Engineer: What surface does this minibinder cover on its target, a flagellar protein?

Target: MDKIRFQQHIQQLQPTLRQQSIARPSAPTSKQSFSQELEKATSSHQLKISKHASVRLNERNIHIDEKQWQRITDKVFEARSKGVNDSLVLTDQAALIVSAKNATVITAMDRNEAKDQLFTNIDGTIVLT

Starting binder: PPDDILTRDELIRLLADDSDDARDRILRFVRAGRISPEARRFYSNLFPDGYDEINAELDRAAS

Folding the sequences together gives this model.
């Protein structure tokens, strides 16, 4: 009664030597690039933070966590869809000047600096609470 | 000296690019006095402690 598929199993296991011989597709690191590409295609835009903005945020001890960065990013690109290219973004901690056209935070200041600042030559204002 | 004038939109693009070449291009326009009034106001109002070399050239021109 053991017409047995056991011997067919052994014959099918012979290909394991071939799989072991098949070394490699040219193993680029494209799997990580593919994951990044897929996320970009299905989700949010990203804002670049200029070196000047990064230095100012650090010098003023302004912490913006990833959730807050996502809220800022979403509103900046929403504003761009309405024709706003250069935005003042006000949060509880900071005022940011953001170019939506260039997807970049170009400068930053804390709220004490912002309260006495005159903001001219911007297209719009985004307030996040 | 550059033949055109640095516009506000081009200045913002160069500041966002943030490369050494972009900074050098801004400097060449500023040294040549070829910066539009709109671009000058944008930089002076929103970048009071921006790039040291650009700030120095703009301050010299304002004096």
């Amino acid at each position: 009664m053991d017409k047995i598929r056991f011997q067919q199993h052994i014959q099918q296991l012979q290909p394991t030597l071939r799989q072991q011989s098949i070394a490699r597709p040219s193993a680029p690191t494209s799997k990580q690039s593919f994951s990044q590409e897929l996320e970009k295609a299905t989700s949010s835009h990203q804002l670049k933070i200029s070196k000047h903005a990064s230095v100012r945020l650090n010098e003023r001890n302004i912490h913006i966590d990833e959730k807050q960065w996502q809220r800022i990013t979403d509103k900046v690109f929403e504003a761009r869809s309405k024709g706003v290219n250069d935005s003042l973004v006000l949060t509880d901690q900071a005022a940011l000047i953001v170019s939506a056209k260039n997807a970049t935070v170009i400068t930053a200041m804390d709220r004490n600096e912002a309260k006495d600042q005159l903001f001219t030559n911007i297209d719009g204002t985004i307030v996040l609470t | 000296p550059p033949d055109d004038i640095l516009t506000r939109d081009e200045l913002i693009r160069l500041l966002a690019d943030d490369s050494d070449d972009a900074r050098d291009r801004i400097l060449r326009f500023v040294r040549a006095g070829r910066i539009s009034p709109e671009a000058r106001r944008f930089y002076s109002n929103l970048f009071p402690d921006g790039y040291d070399e650009i700030n120095a050239e703009l301050d010299r021109a304002a004096s």

Analyst: It covers largely nonpolar strands, bordered by loops and helices bearing polar and charged side chains. Every structure and outcome here reflects a computational model's view of the interface, not a laboratory measurement.

Engineer: Binder Leu46 rests against target Ile97 and Phe119, and binder Phe47 against target Ile106 and Thr107. Is binding increased, decreased or unchanged by Leu46Asn with Phe47Pro?

Analyst: Greatly decreased, by prediction. The design has no reliable placement on the target. Removing two neighboring hydrophobic side chains probably strips away much of its grip, and proline may also distort the loop.

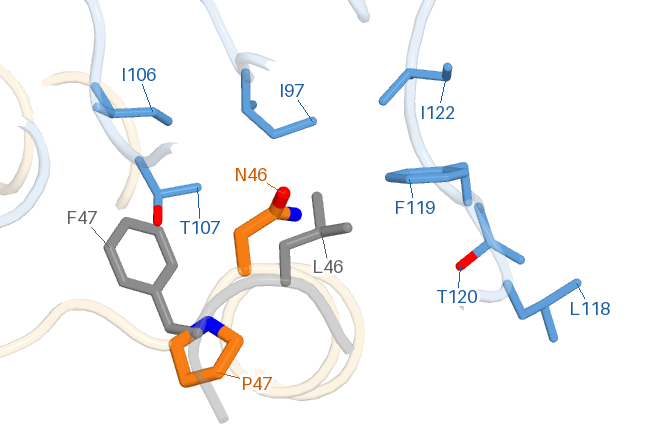
Leu46Asn and Phe47Pro overlaid on the parent's pose near target Ile97, Ile106 and Phe119, with old side chains gray, new ones orange and target residues blue. In every panel, a dashed line is a polar contact in that particular model; the discussion ignores those that don't recur across predictions.

Engineer: Binder Ile12 grazes target Asp86, Ser99, Asn102 and Ile106, while binder Asn45 hydrogen-bonds to target Thr120. Do Ile12Asn and Asn45Leu leave binding intact?

Analyst: No, they impair predicted binding, and the pose becomes uncertain. Leucine cannot make that side-chain hydrogen bond, and asparagine may be too polar for position 12.

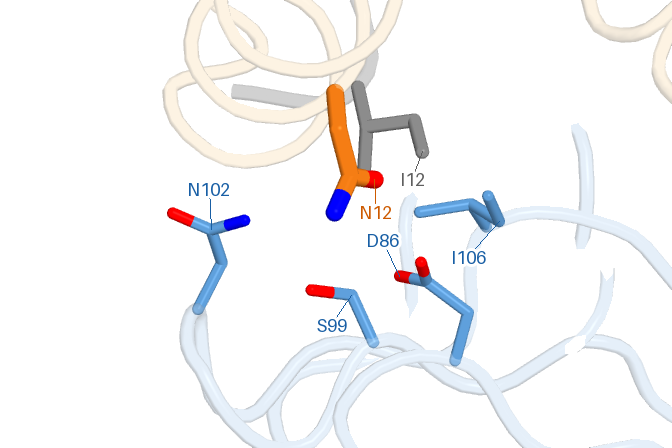
Ile12Asn overlaid on the parent's pose near target Asp86, Ser99, Asn102 and Ile106.

Engineer: Are Ala16Tyr, Arg41Gln and Phe42Ala together an improvement? Ala16 nestles against target Asn102 and Thr104, its backbone bonding to target Lys48. Arg41 and Phe42 brush target Asn121, and Phe42 also skims target Ile97 and Ile106.

Analyst: No, a predicted regression, without a dependable pose. Tyrosine may not fit where alanine sits, though the other substitutions could contribute.

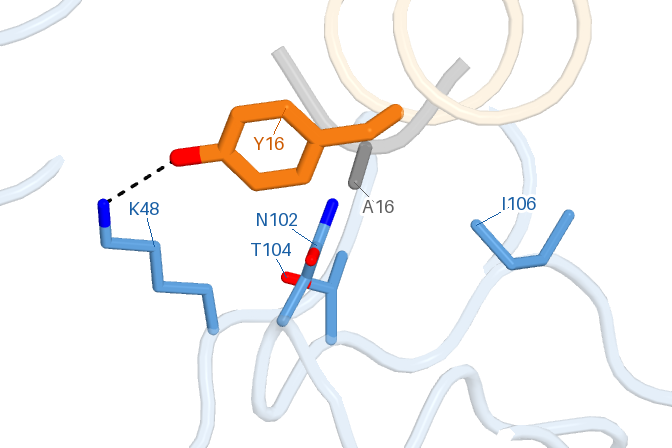
Ala16Tyr beside target Lys48, Asn102 and Thr104.

Engineer: Binder Arg13 lightly touches target Asn102, Leu46 lies against target Ile97 and Phe119, and Pro48 has no lasting contact. True or false: Arg13Asp, Leu46Asn and Pro48Val make a weaker binder.

Analyst: False, it is predicted to be stronger, and it becomes the parent. Asp13 forms a salt bridge with target Lys101 and a hydrogen bond with Asn102, so an acid plausibly suits that positive neighborhood better. Asn46 contacts target Ile97 and Thr107, its backbone bonding to target His52 and Thr107, while Val48 grazes target Arg56. Leu46Asn is thus tolerated here, which casts suspicion on Phe47Pro in the first design.

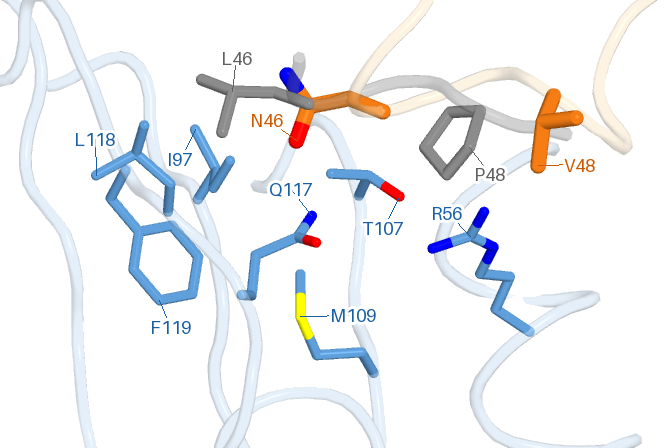
Leu46Asn and Pro48Val among target Arg56, Ile97, Thr107 and Met109.

Engineer: Neither Glu38 nor Asp59 of the binder holds a steady target contact. Would Glu38Ser with Asp59Glu hurt how it sticks?

Analyst: No, the pair is expected to help, and both carry forward. Ser38 hydrogen-bonds to target Asn121 through side chain and backbone, while Glu59 stays unengaged. Elsewhere, salt bridges join binder Arg8 to target Asp123 and binder Asp20 to target Lys51. Binder Asn45 gains a bond to target Thr120, though Asn46 loses its backbone bond to target Thr107. The short serine may allow a closer approach, but its effect is not isolated.

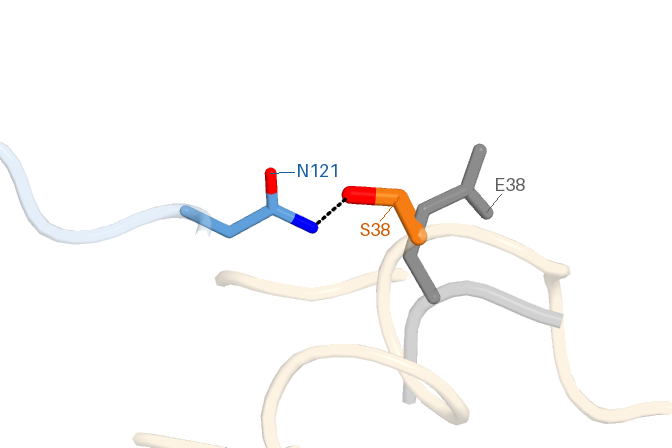
Glu38Ser beside target Asn121.

Engineer: Binder Arg8 pairs with target Asp86 and Asp123 and bonds to the backbone of Asn121. Binder Phe47 meets target His52, Ile106 and Thr107. How would you classify binding after Arg8Ala with Phe47Tyr?

Analyst: Decreased, in the model. Ala8 still touches target Asn121 but makes no salt bridges, and Tyr47 loses target Ile106. Binder Ser38 also loses its hydrogen bonds. Removing the positive charge between target acids is a likely cause.

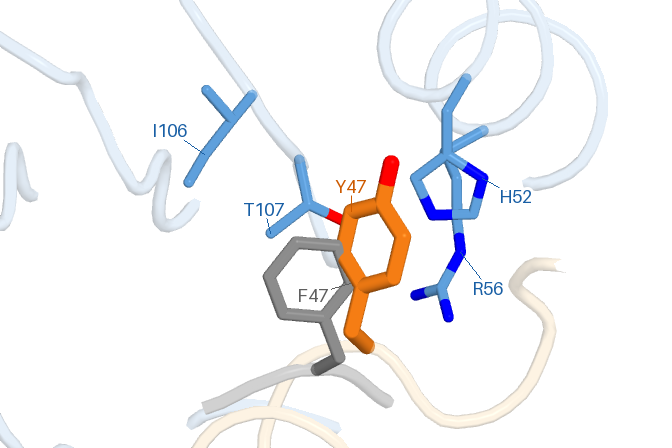
Phe47Tyr among target His52, Arg56, Ile106 and Thr107.

Engineer: Does binding survive Leu15Ile with Ala16Tyr? Leu15 skims target Ser50 and Ile106, and Ala16 sits against target Asn102 and Thr104.

Analyst: No, predicted binding is severely impaired, with no trustworthy placement. Both designs containing Tyr16 behave this way structurally, suggesting crowding, although neither changes it alone.

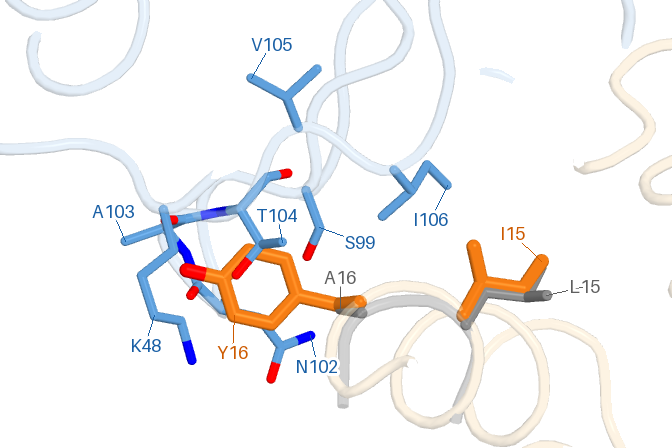
Ala16Tyr and Leu15Ile overlaid on the parent's pose near target Asn102, Thr104 and Ile106.

Engineer: Does Arg8Ala with Tyr51Trp improve on the parent? Arg8 bridges target Asp86 and Asp123, and Tyr51 leans on target His52.

Analyst: No, it is a computed regression. The salt bridges vanish and Trp51 finds no stable partner. As in the other Ala8 design, binder Ser38 and Asp20 lose their polar links, so the arginine may help position the wider interface.

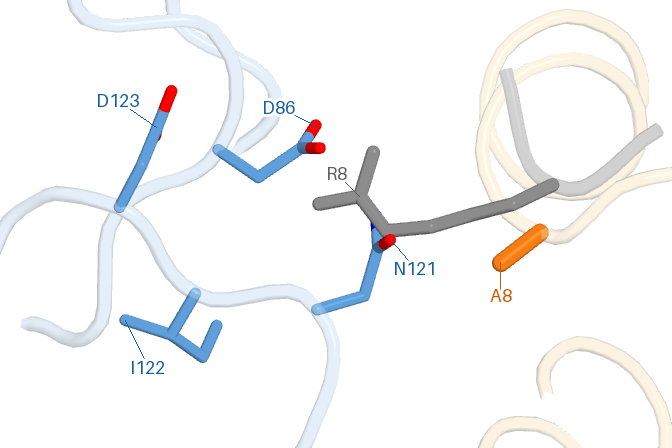
Arg8Ala near target Asp86, Asn121 and Asp123.

Engineer: Binder Asp13 engages target Lys101 and Asn102. Binder Asn46 now touches target Ile97, Phe119 and Ile122 and bonds to the backbone of Thr120. True or false: the reversions Asp13Arg and Asn46Leu weaken binding.

Analyst: True, modelled binding weakens. Arg13 merely brushes target Asn102, and Leu46 contacts only target Thr107. Arginine probably suits the nearby lysine poorly, and leucine lacks an amide to bond with the target backbone. At least one of these positions appears to matter.

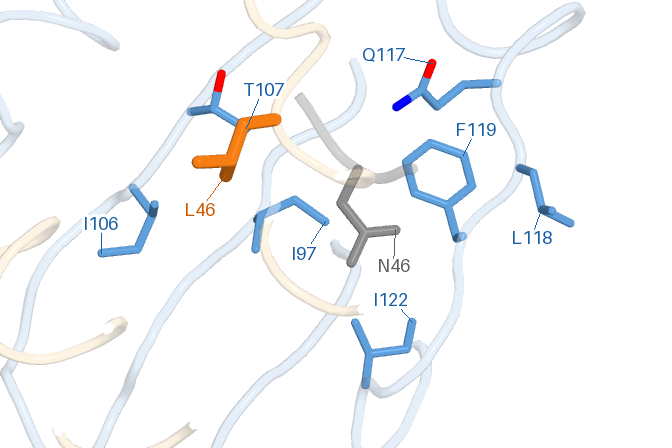
Asn46Leu among target Ile97, Thr107, Phe119 and Ile122.

Engineer: Would Ile12Glu with Arg41His hurt? Ile12 has only glancing contact with target Asp86, Ser99 and Asn102, as does Arg41 with target Thr120 and Asn121.

Analyst: Yes, it's predicted to hurt badly. Glu12 hydrogen-bonds to target Ser99 but brings negative charge beside Asp86, and His41 just reaches target Thr120. Binder Arg8 loses its bridge to target Asp123. Repulsion between the acids plausibly outweighs the new bond, though losing Arg41 may also count.

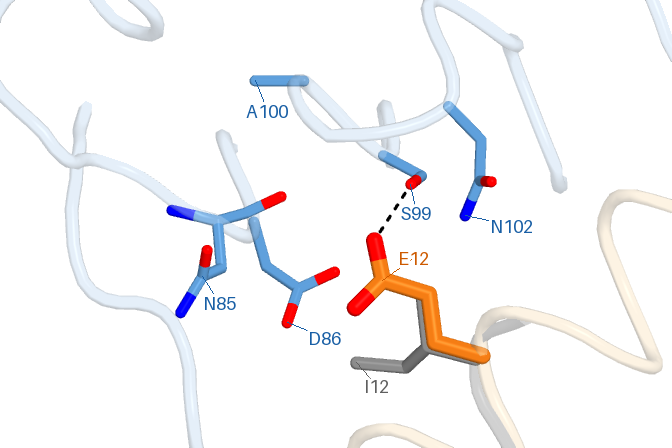
Ile12Glu near target Asp86, Ser99 and Asn102.

Engineer: Binder Ala16 fits against target Asn102 and Thr104, and binder Asp49 pairs with target Arg60, near Glu113. Which way does binding move with Ala16Ile and Asp49Arg?

Analyst: It is predicted to decrease sharply, and no convincing pose emerges. Bulk at position 16 is again suspect, and the new arginine would probably be repelled by target Arg60.

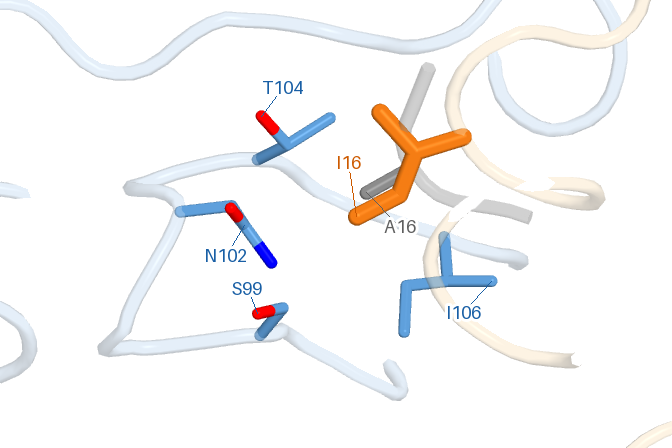
Ala16Ile beside target Asn102, Thr104 and Ile106.

Engineer: Do Asp20Glu and Arg41Gly preserve binding? Asp20 forms a salt bridge with target Lys51, while Arg41 grazes target Thr120 and Asn121.

Analyst: No, they greatly impair it in the prediction. Glu20 loses the bridge. The Gly41 backbone bonds to target Thr120, but binder Ser38 loses its side-chain bond to target Asn121. Glycine may loosen the binder's third helix, and the longer acid may misplace its charge.

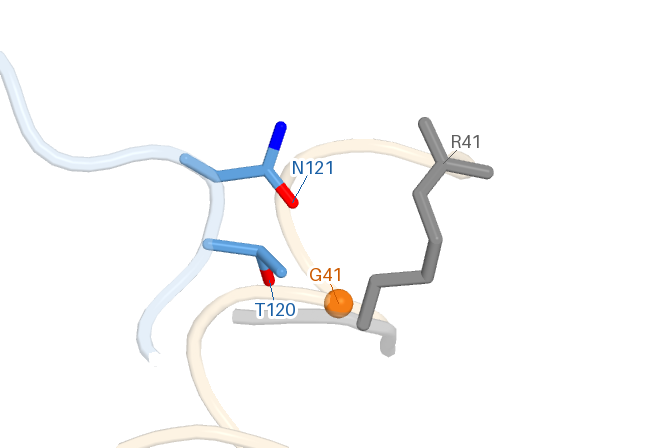
Arg41Gly beside target Thr120 and Asn121.

Engineer: Binder Asp21 and Asp52 have no persistent target contacts. Does Asp21Glu with Asp52Pro represent an improvement?

Analyst: Yes, a predicted improvement, and this design becomes the parent. Neither new residue engages the target. Binder Asp18 loses its packing against target Lys51, and binder Gly50 its backbone bond to target Arg56. The contacts do not explain the gain.

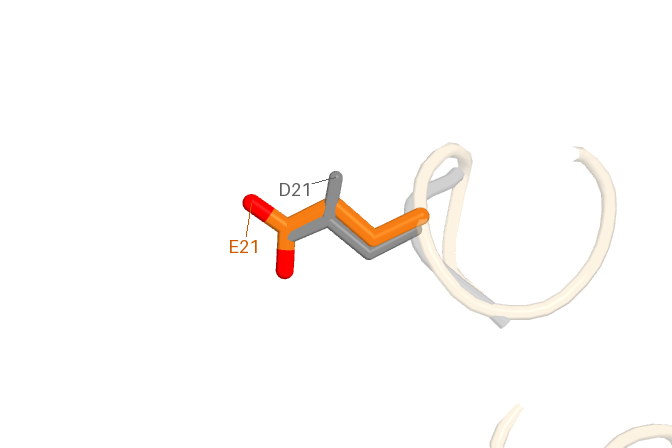
Asp21Glu, with no target residue close enough to be drawn.

Engineer: Binder Ser38 hydrogen-bonds to target Asn121, and binder Tyr51 rests on target His52. True or false: Ser38Ala with Tyr51Trp gives a weaker binder.

Analyst: True, it is computed to be weaker. Trp51 keeps the histidine contact, but Ala38 retains only its backbone bond, and binder Phe42 slips off target Ile106. The missing hydroxyl is a plausible cause, although tryptophan features in an earlier setback too.

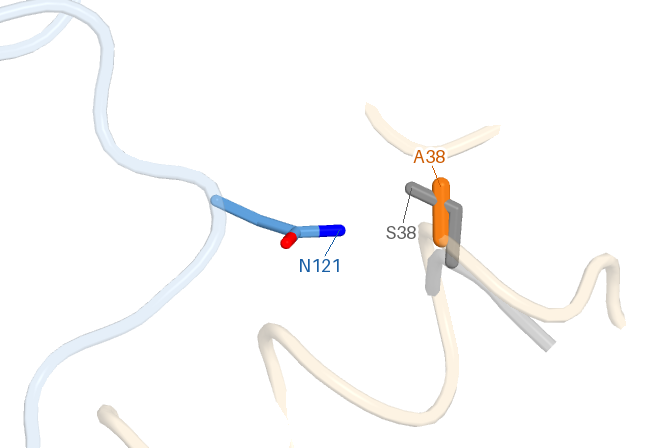
Ser38Ala beside target Asn121.

Engineer: Would Leu15Ser, Asp18Glu and Phe42Ile harm the grip? Leu15 skims target Ser50 and Ile106. Asp18 touches target Ser50 and bonds to the backbone of Lys51 and His52. Phe42 covers target Ile106, Asn121 and Ile122.

Analyst: Yes, the expected harm is large, and the pose shifts. Ser15 bonds backbone to backbone with target Lys51, but Glu18 disengages and Ile42 keeps only target Ile106. Binder Asp9 gains a bridge to target Lys101, while Arg8 loses its hold on target Asn121 and Asp123. Aspartate's short reach and phenylalanine's broad ring may both help keep the binder aligned.

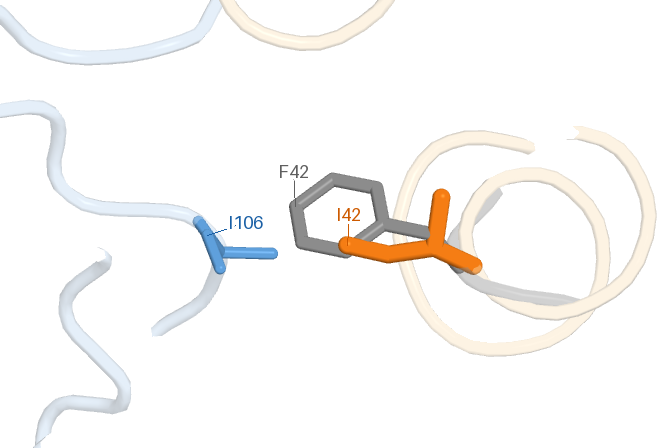
Phe42Ile near target Ile106, with the parent overlaid on the new pose.

Engineer: How do you classify Asp18Tyr with Gly50Tyr? Asp18 holds the target backbone at Lys51 and His52, and Gly50 just reaches that histidine.

Analyst: Predicted binding is greatly decreased, and the placement is unresolved. Tyrosine probably cannot mimic a small carboxylate accepting backbone hydrogen bonds, and either ring could crowd its loop.

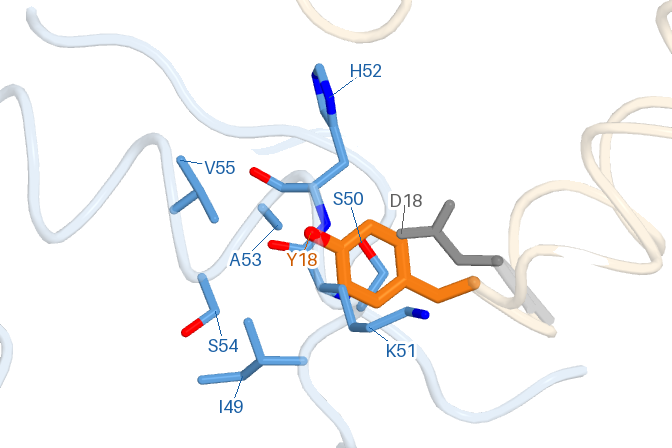
Asp18Tyr overlaid on the parent's pose near target Ser50, Lys51 and His52.

Engineer: Do Asn45Phe, Asn46Arg and Val48Ile leave binding intact? Asn45 bonds to target Gln117 and Thr120. Asn46 bonds to the target's Thr120 backbone amid Ile97, Phe119 and Ile122. Val48 lies against target Met109 and Glu113.

Analyst: No, modelled binding suffers heavily. Phe45 takes over target Ile97, Phe119 and Ile122, Arg46 has no steady partner, and Ile48 only grazes target His52. Binder Phe47 also loses target Ile106. The new aromatic packing apparently cannot repay the lost hydrogen bonds and neighboring contacts.

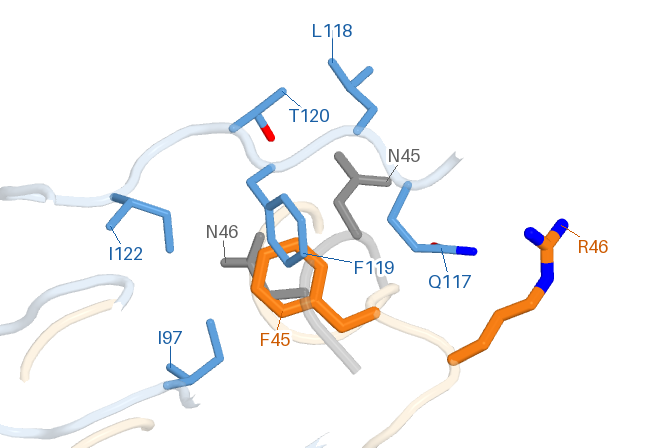
Asn45Phe and Asn46Arg among target Ile97, Phe119, Thr120 and Ile122.

Engineer: Which design is best overall?

Analyst: The current parent, carrying Arg13Asp, Asp21Glu, Glu38Ser, Leu46Asn, Pro48Val, Asp52Pro and Asp59Glu. It is predicted to be far better than the start, with a confidently modelled interface.

Its sequence: PPDDILTRDELIDLLADDSDEARDRILRFVRAGRISPSARRFYSNNFVDGYPEINAELERAAS

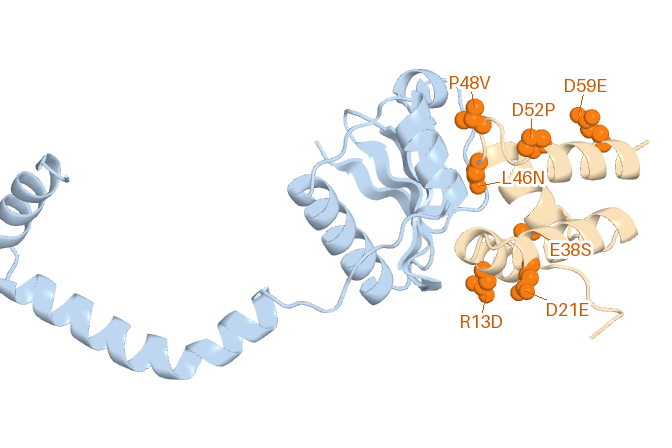
The whole final complex, with the target pale blue, the binder pale orange and side chains that differ from the start as orange spheres.

Engineer: What does this target want from a binder?

Analyst: The substitutions come in groups, so individual preferences are inferences. The predictions favor matched charges around the edge: binder Arg8 for target Asp86 and Asp123, binder Asp13 for target Lys101, and binder Asp49 for target Arg56 and Arg60. Over the strands they favor nonpolar side chains, with binder Phe42 and Phe47 on target Ile106, binder Val48 on target Met109, and a small Ala16 against target Thr104.

They also favor short hydrogen-bonding side chains: Asp18 for the target backbone at Lys51 and His52, Ser38 for target Asn121, and Asn45 and Asn46 for target Thr120. They disfavor designs that add bulk at binder positions 16 or 18, put an acid at 12, reverse the charge at 49, place glycine at 41 or proline at 47, or trade those asparagines for large side chains.